# Nanobody variants against a bacterial pseudouridine synthase

The target was a bacterial pseudouridine synthase, an enzyme that converts uridine in RNA to pseudouridine.

Target sequence: MRLNAYLARAGVASRRKADELIKTGRVTVNGEPGQLNTFVEKRDRVELDGKPLARQPLAYVLLHKPAGVVTTASDPNGRPTVVELVSDHKTRLVPVGRLDADTTGALLLTNDGDLAHRLAHPRYEVEKIYEAEVEGEPSDDALRQLEQGVELDDGRTAPARARRLAPSRIELEIHEGKKHQVKRMLAAVGHPVVRLHRGRYAGLTLKGLGPGESRELTGAEVERLRSPRAS

Starting nanobody: EVQLVESGGGLVQAGGSLRLFCAASGFISTIDTVAWLRQAPGKRREWVALILDDGTKLYAKSVKDRFTISRDNAKNTVSLQMNSLKPEDTAIYFCAKIEVGRGKLIESWGQGTQVTVSS

Predicted starting complex, target first:
Amino acid sequence: MRLNAYLARAGVASRRKADELIKTGRVTVNGEPGQLNTFVEKRDRVELDGKPLARQPLAYVLLHKPAGVVTTASDPNGRPTVVELVSDHKTRLVPVGRLDADTTGALLLTNDGDLAHRLAHPRYEVEKIYEAEVEGEPSDDALRQLEQGVELDDGRTAPARARRLAPSRIELEIHEGKKHQVKRMLAAVGHPVVRLHRGRYAGLTLKGLGPGESRELTGAEVERLRSPRAS
Amino acid sequence: EVQLVESGGGLVQAGGSLRLFCAASGFISTIDTVAWLRQAPGKRREWVALILDDGTKLYAKSVKDRFTISRDNAKNTVSLQMNSLKPEDTAIYFCAKIEVGRGKLIESWGQGTQVTVSS
């Protein structure tokens, strides 16, 4: 394991900040100063500022994020955070990506920095399936516009799948993550979102999981997330 | 748009109970999330209890099994029953309404009510 990954898994720094700690000589491995190319073996003792950092197990938690809970590590106003809802873990978990405070649904939290970085990267085109309640009743032409792509301030959206669940409720599948993308797409076609729910993220579903509840991922689910995009 | 007023605070001995109330000057929709938060002297504000739009209740670990949040939509109030109080529960308690919709988060906050638990 790379030394900066060891530090990030222990929750002491991001990988970028971990590199800074290493460069300034604050990290030792077996009593010797760590370097950016240092690999940590099973028996190695890692210390930060002279304090031992225990090897932490990887954890993967799926949360059914409720409305009104913010996707941050901490909130200066003391609002409930997704991290606090899964605080039973000894190691601090961080959310993979974001859901708006008023959006509900599937959110992954982990201390696996490599996986989190990979899933957030646009090249992997992680699947996201939303259910949206909207103002008005979108026409079939509005759904086609969503599927073909919509011009937003930060570029045109990629092709998507849209289907009608009810007159004012649609399902939208996207494989990208522009800021507030689903809400902006629907507003642009004249049907602002009233409620938004992410029912599926990277193949993970909320079956058996009520709002505010969480569960650990199965080994099969973790392996699927580590694999290249399935098709 | 909604003004929130907390009440029911006071001085209580350790092991005692208090019930706090959050009254609204406007309507609290059943689709709103309502929270109780607290701030102890010298500490950060922290959430204590949450009641979701479907009636699901969530509690911070430190108060679970001692505190109960309830909503009375007919009276337009939210309450916090606090049992088995400890000195570390001493804080200013705030209620907050978290209104959601159209991609916006709109928060309304009360002024707070002091709870003091003597040892």
């Amino acid at each position: 394991m790379r030394l900066n990954a060891y530090l990030a898994r222990a929750g002491v720094a991001s990988r970028r900040k971990a590199d800074e700690l290493i460069k300034t000589g604050r990290v030792t491995v077996n009593g010797e100063p760590g370097q950016l190319n240092t690999f940590v073996e099973k028996r190695d003792r890692v210390e930060l500022d002279g304090k031992p950092l225990a090897r932490q197990p990887l954890a993967y938690v799926l949360l059914h994020k409720p409305a009104g809970v913010v996707t941050t590590a901490s909130d200066p106003n003391g609002r409930p955070t997704v991290v606090e809802l899964v605080s039973d873990h000894k190691t601090r978990l961080v959310p993979v990506g974001r859901l708006d405070a008023d959006t509900t649904g599937a959110l992954l939290l982990t201390n696996d920095g490599d996986l989190a970085h990979r899933l957030a990267h646009p090249r992997y085109e992680v699947e996201k399936i939303y259910e949206a309640e909207v103002e008005g009743e979108p026409s079939d032409d509005a759904l086609r516009q969503l599927e073909q792509g919509v011009e937003l301030d930060d570029g045109r959206t990629a092709p998507a799948r849209a289907r009608r669940l009810a007159p004012s409720r649609i399902e939208l599948e996207i494989h990208e993550g522009k800021k507030h993308q689903v809400k902006r797409m629907l507003a642009a076609v004249g049907h602002p979102v009233v409620r938004l729910h992410r029912g599926r993220y990277a193949g993970l579903t909320l079956k058996g999981l009520g709002p505010g509840e969480s569960r650990e991922l199965t080994g099969a689910e973790v392996e699927r997330l580590r694999s290249p995009r399935a098709s | 748009e909604v003004q929130l007023v907390e009440s029911g605070g006071g001085l209580v001995q350790a092991g005692g109970s208090l019930r706090l109330f959050c009254a609204a000057s406007g309507f609290i929709s059943t689709i709103d999330t309502v929270a109780w938060l607290r701030q102890a002297p010298g500490k950060r504000r922290e959430w204590v209890a949450l009641i979701l739009d479907d009636g699901t209740k969530l509690y911070a670990k430190s108060v679970k099994d001692r505190f109960t949040i309830s909503r009375d939509n007919a009276k337009n109030t939210v309450s916090l029953q606090m049992n088995s109080l400890k000195p570390e529960d001493t804080a200013i308690y705030f209620c907050a309404k978290i209104e959601v919709g159209r991609g916006k988060l709109i928060e309304s906050w009360g002024q707070g009510t002091q709870v003091t638990v003597s040892s």

The site consisted mostly of target loops, including P66–V69, D75–P80 and A101–D102, alongside helical E84, the segment V193–R195 and P211.

All structures and binding changes came from a model's predictions, not from measurement. Each variant was compared with its parent sequence, the best design up to that point. Numbering is sequential along each chain and follows no antibody scheme.

## 1. Positions 31 and 53

The binder replacements were I to R at position 31 (CDR1) and D to P at position 53 (CDR2). I31 had grazed target R195, with which D53 formed a salt bridge. This variant's predicted binding was far stronger than the starting design's, and both replacements were kept.

R31 lay near the like-charged R195, and P53 made no stable contact, so local chemistry did not explain the gain. It may have arisen elsewhere: binder W47 and L58 gained packing against target E84 and L85, and binder G103 gained a backbone hydrogen bond with target V194.

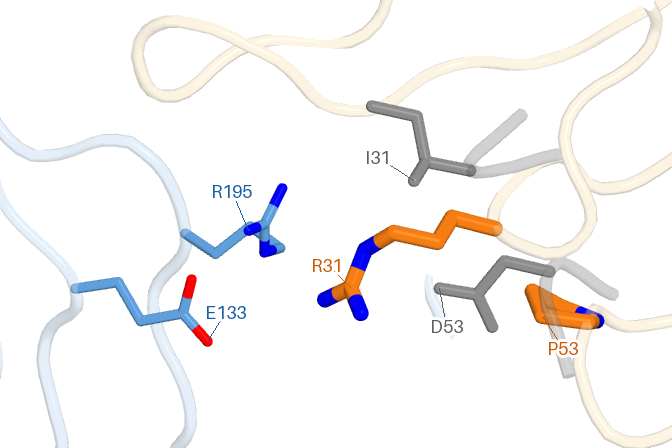
I to R at position 31 and D to P at position 53 near target E133 and R195, with old side chains gray, new ones orange and target residues blue. Only one of the repeated predictions is pictured each time, with dashes for its possible hydrogen bonds; a bond that most other predictions lack is treated as absent in the text.

## 2. Positions 50 and 100

L to D at position 50 (CDR2) and V to K at position 100 (CDR3) replaced residues resting against target P80 and R195, respectively. With these, the binder was predicted to hold the target far less firmly, and the parent sequence stayed.

No reliable pose emerged. Aspartate probably suited the nonpolar proline poorly, and lysine may have repelled R195.

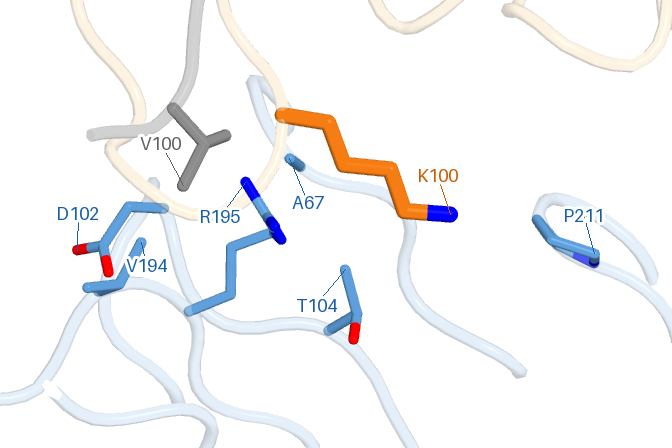
V to K at position 100, overlaid on the parent pose near target D102 and R195.

## 3. Positions 100 and 104

In CDR3, V to P at position 100 accompanied K to V at position 104. V100 had packed against target R195, while K104 brushed target D102. The pair appeared to impair modelled binding greatly and was dropped.

P100 only grazed R195, and V104 had no lasting partner. Despite new packing elsewhere, binder G103 lost its hydrogen bonds to target K183, V193 and V194, suggesting a distorted loop.

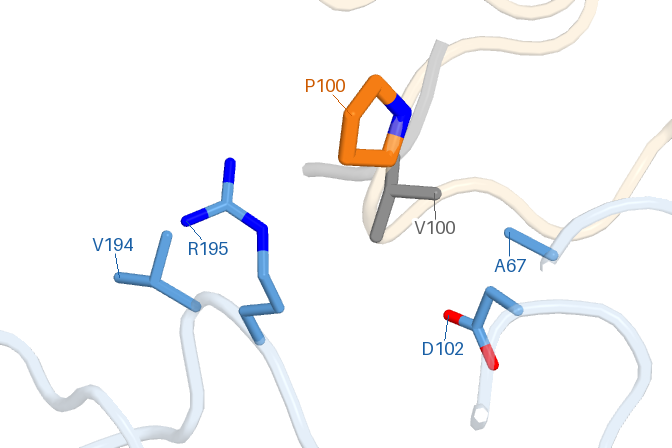
V to P at position 100, near target V194 and R195.

## 4. Positions 102 and 105

This variant carried R to Y at position 102 and L to F at position 105, both in CDR3. R102 had skimmed target E135, V193 and V194, while L105 lay against target G68, A101 and D102. With both included, the binder was expected to fall far short of the parent sequence, so neither was kept.

Y102 retained the light contacts, but F105 packed against target R79 and A101. Binder W47, L52 and L58 lost packing on target E84, P211 and L85, perhaps because the aromatic rings shifted the pose.

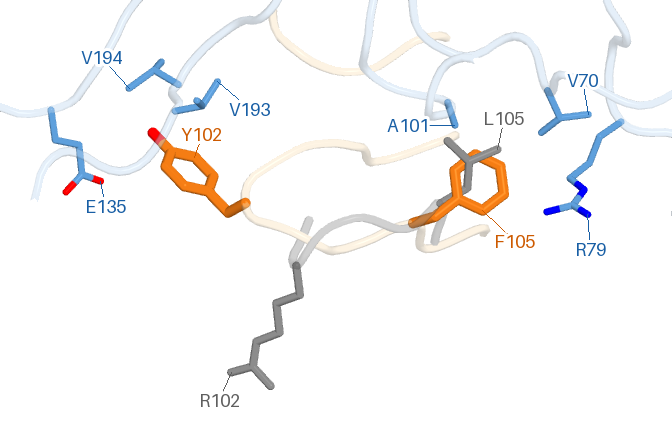
R to Y at position 102 and L to F at position 105 near target E135 and R79, with the parent overlaid on the new pose.

## 5. Positions 100 and 102

V to L at position 100 enlarged the residue against target R195, and R to Q at position 102 removed a charge near target E135. Adding them was predicted to make binding much weaker, and they were discarded.

L100 touched target D102, V194 and R195 only lightly, and Q102 grazed D102. Packing on target E84, L85 and P211 was lost again, suggesting that CDR3 changes could unsettle distant contacts.

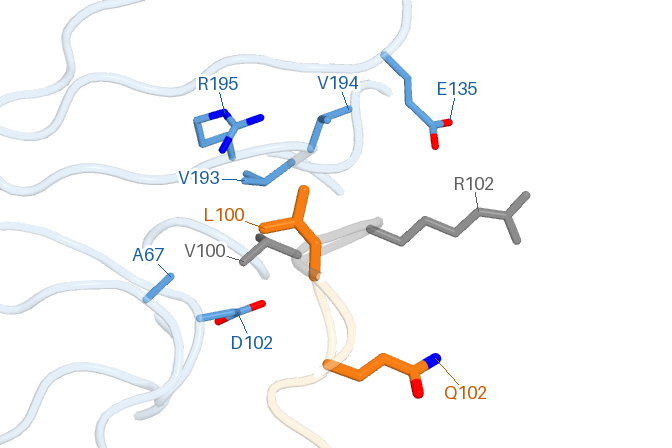
V to L at position 100 and R to Q at position 102, near target D102, E135 and R195.

## 6. Positions 33 and 98

T to S at position 33 (CDR1) and I to L at position 98 (CDR3) altered residues that brushed target A67 and G68, respectively. This variant's computed binding was stronger, and it became the parent sequence.

S33 made no stable contact, and L98 still brushed G68. Binder L50 and L105 lost packing on target P80 and A101, so the contacts did not explain the improvement.

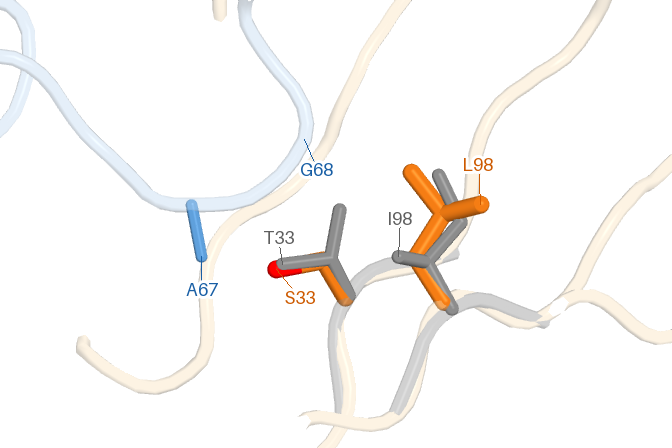
T to S at position 33 and I to L at position 98, near target A67 and G68.

## 7. Positions 52 and 107

Next came L to F at position 52 (CDR2) and E to Y at position 107 (CDR3). L52 had nestled against target P66 and P211, and E107 formed a salt bridge with target R79. With these replacements, the modelled binder held the target far less firmly, and neither was retained.

The model could not place it confidently. Crowding at the prolines and loss of the charge pair were both plausible causes.

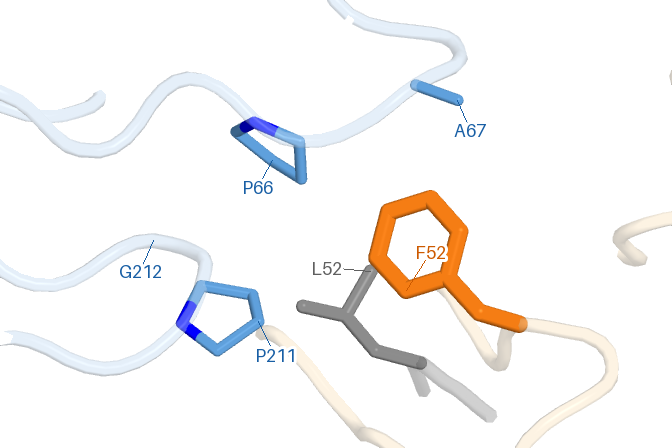
L to F at position 52, near target P66 and P211.

## 8. Positions 50 and 102

L to Q at position 50 was paired with R to E at position 102. L50 had lightly touched target V69 and P80, and R102 target E135, V193 and V194. The pair appeared to impair predicted binding severely and was set aside.

The pose was uncertain. Glutamate may have repelled E135, or glutamine may have been too polar for its neighbors.

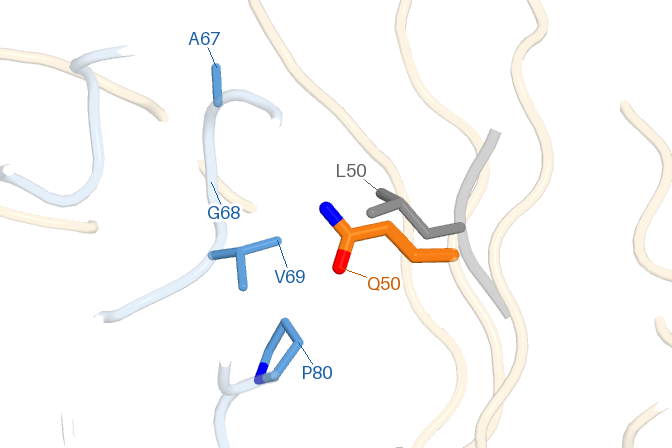
L to Q at position 50, near target V69 and P80.

## 9. Positions 102 and 104

R to I at position 102 and K to N at position 104 removed positive side chains that grazed target E135 and D102, respectively. Carrying both, the binder was predicted to trail the parent sequence widely, and they were dropped.

I102 brushed target E135, P192 and V193, and N104 target D102 and K183. Binder G103 lost its backbone bond with target V194. Positive charge may have helped position the loop on this acidic surface.

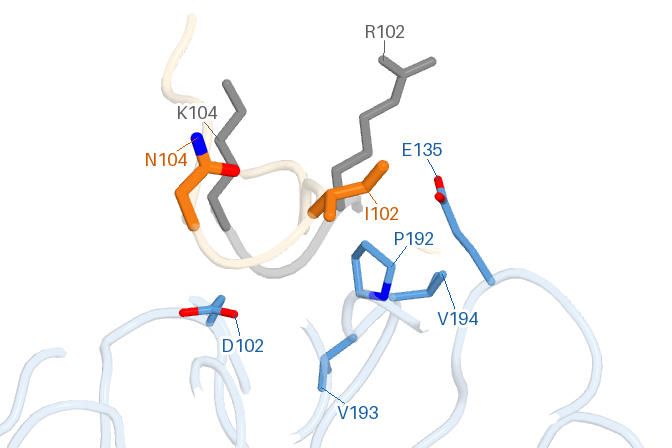
R to I at position 102 and K to N at position 104, near target E135 and D102.

## 10. Positions 52 and 56

CDR2 received L to T at position 52 and T to I at position 56. L52 had packed against target P66 and P211, while T56 grazed P211. Adding these was expected to make binding much weaker, so the parent sequence stood.

T52 merely skimmed target P66 and A67, and I56 grazed P211. Binder G103 lost its bonds to target V193 and V194. Threonine was possibly too short to span both prolines.

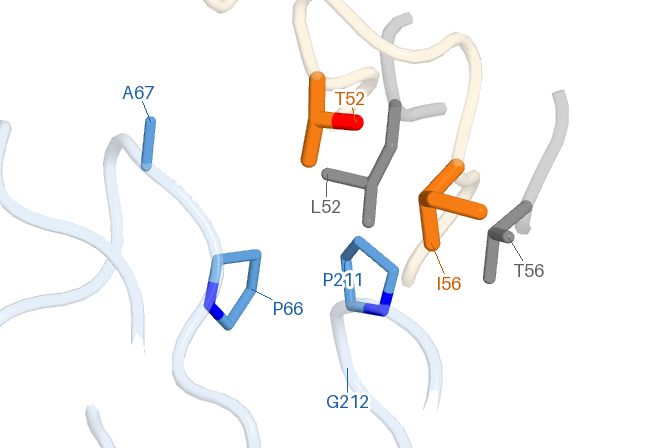
L to T at position 52 and T to I at position 56, near target P66 and P211.

## 11. Positions 100 and 103

The replacements were V to Q at position 100 and G to L at position 103. V100 had packed against target D102 and hydrogen-bonded through its backbone to target R195. The G103 backbone had bonded to target K183, V193 and V194. This variant's predicted binding was far weaker, and it was not kept.

No dependable pose was found. A side chain at position 103 may have blocked the close approach that glycine allowed.

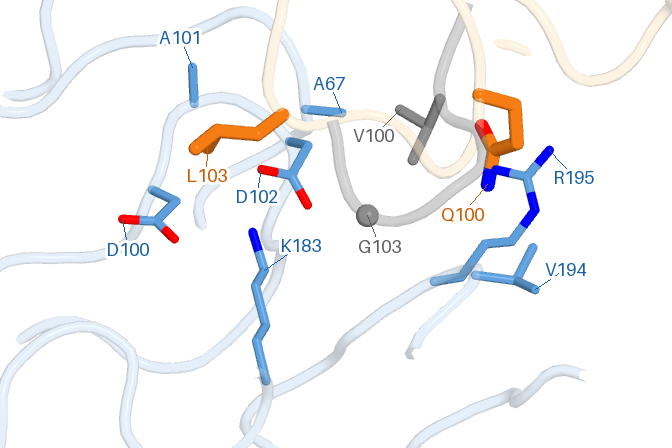
V to Q at position 100 and G to L at position 103, overlaid on the parent pose near target K183, V194 and R195.

## 12. Positions 105 and 107

L to V at position 105 shortened a residue lying against target G68, and E to S at position 107 removed the salt-bridge partner of target R79. With both, the binder was computed to hold the target far less firmly, and neither went forward.

V105 packed against target A101 instead, while S107 scarcely reached R79. The missing charge pair probably contributed, along with lost contacts to target L85, V193 and P211.

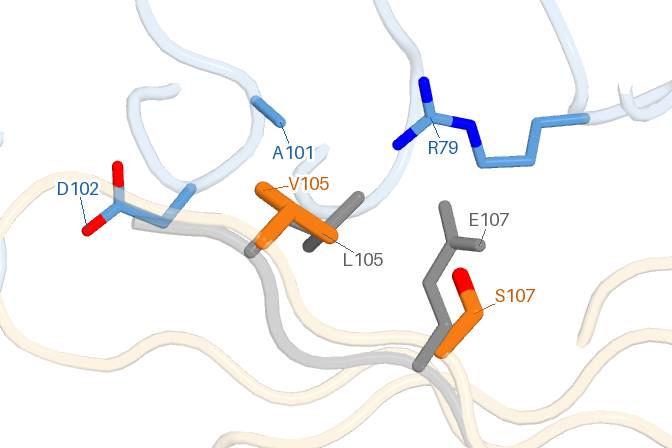
L to V at position 105 and E to S at position 107 near target A101 and R79, with the parent overlaid on the new pose.

## 13. Positions 98 and 103

L to Y at position 98 came with G to K at position 103. L98 had brushed target G68, while G103 bonded to target K183, V193 and V194. The pair appeared to impair modelled binding sharply and was rejected.

Placement was unreliable. Lysine may have obstructed the backbone pairing or repelled K183, although tyrosine's bulk could also have mattered.

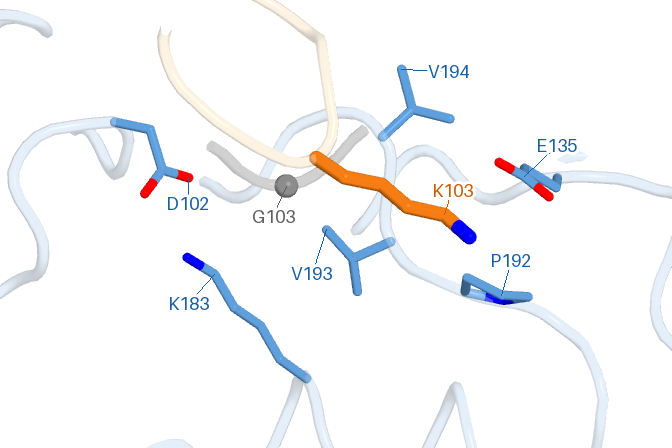
G to K at position 103, overlaid on the parent pose near target K183, V193 and V194.

## 14. Positions 34 and 54

This variant combined V to M at position 34 (CDR1) with D to E at position 54 (CDR2). V34 had no stable target contact, and D54 grazed target P211. With both included, the binder was predicted to outbind the parent sequence, and they were kept.

M34 also lacked a stable contact, but E54 packed against P211, probably helped by its extra methylene. Binder R31 gained a salt bridge with target E133 and packing against target R195, which may have outweighed packing lost at target G78 and L85.

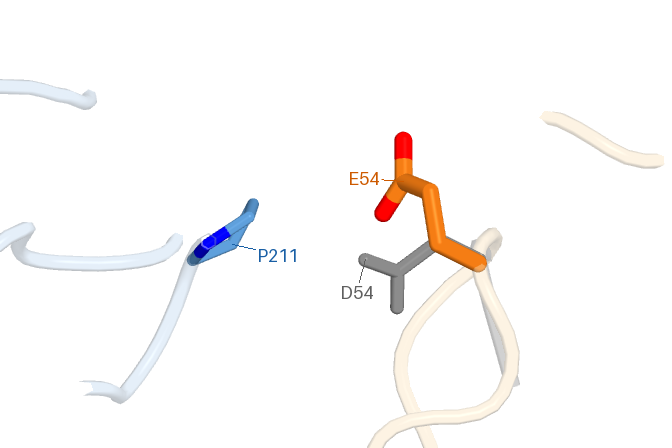
D to E at position 54, beside target P211.

## 15. Positions 100 and 102

V to D at position 100 changed a residue engaging target D102 and R195, and R to V at position 102 changed one skimming target E135, V193 and V194. Adding them was predicted to make binding much weaker, and they were discarded.

No trustworthy pose resulted. The more negative loop may have been repelled by target D102 and E135.

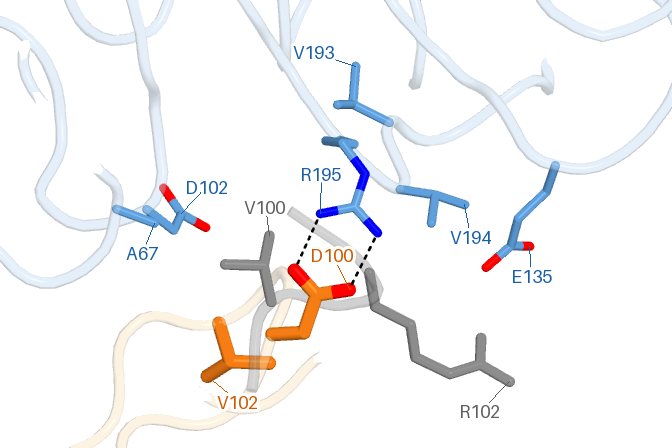
V to D at position 100 and R to V at position 102, near target D102, E135 and R195.

## The best design and what the predictions favored

Variant 14, which also carried the replacements from variants 1 and 6, was best overall. Its interface was confidently modelled, and its predicted binding far exceeded the starting design's.

Final sequence: EVQLVESGGGLVQAGGSLRLFCAASGFISTRDSMAWLRQAPGKRREWVALILPEGTKLYAKSVKDRFTISRDNAKNTVSLQMNSLKPEDTAIYFCAKLEVGRGKLIESWGQGTQVTVSS

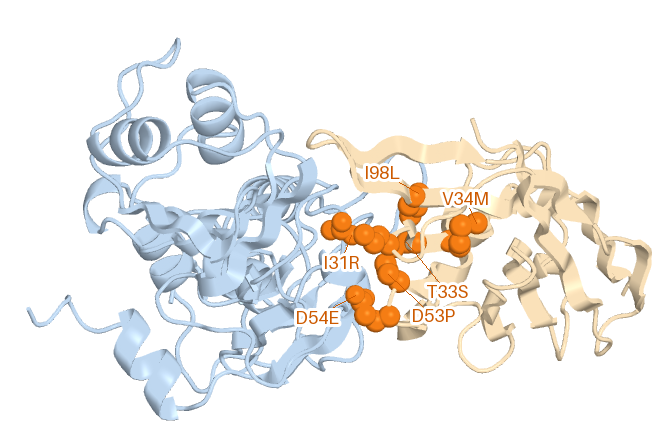
The final complex, with the target pale blue, the binder pale orange and side chains differing from the start as orange spheres.

Because replacements came in pairs, individual preferences remained inferences. In the binder's CDR3, the predictions favored glycine at 103 for backbone bonds to target K183, V193 and V194, compact valine at 100 against target D102 and R195, and leucine at 105 against target G68, A101 and D102.

Elsewhere they favored leucine at 52 across target P66 and P211, glutamate at 54 reaching P211, and arginine at 31 pairing with target E133. The binder's framework also took part: W47 engaged target G78–P80 and E84, and K64 paired with target D88, while nearby L58 in CDR2 covered target L85.

The predictions disfavored pairs that added a side chain at binder position 103, made 50 polar, replaced V100, resized 52 or 105, or removed the positive charge at 102 or 104 or the negative charge at 107.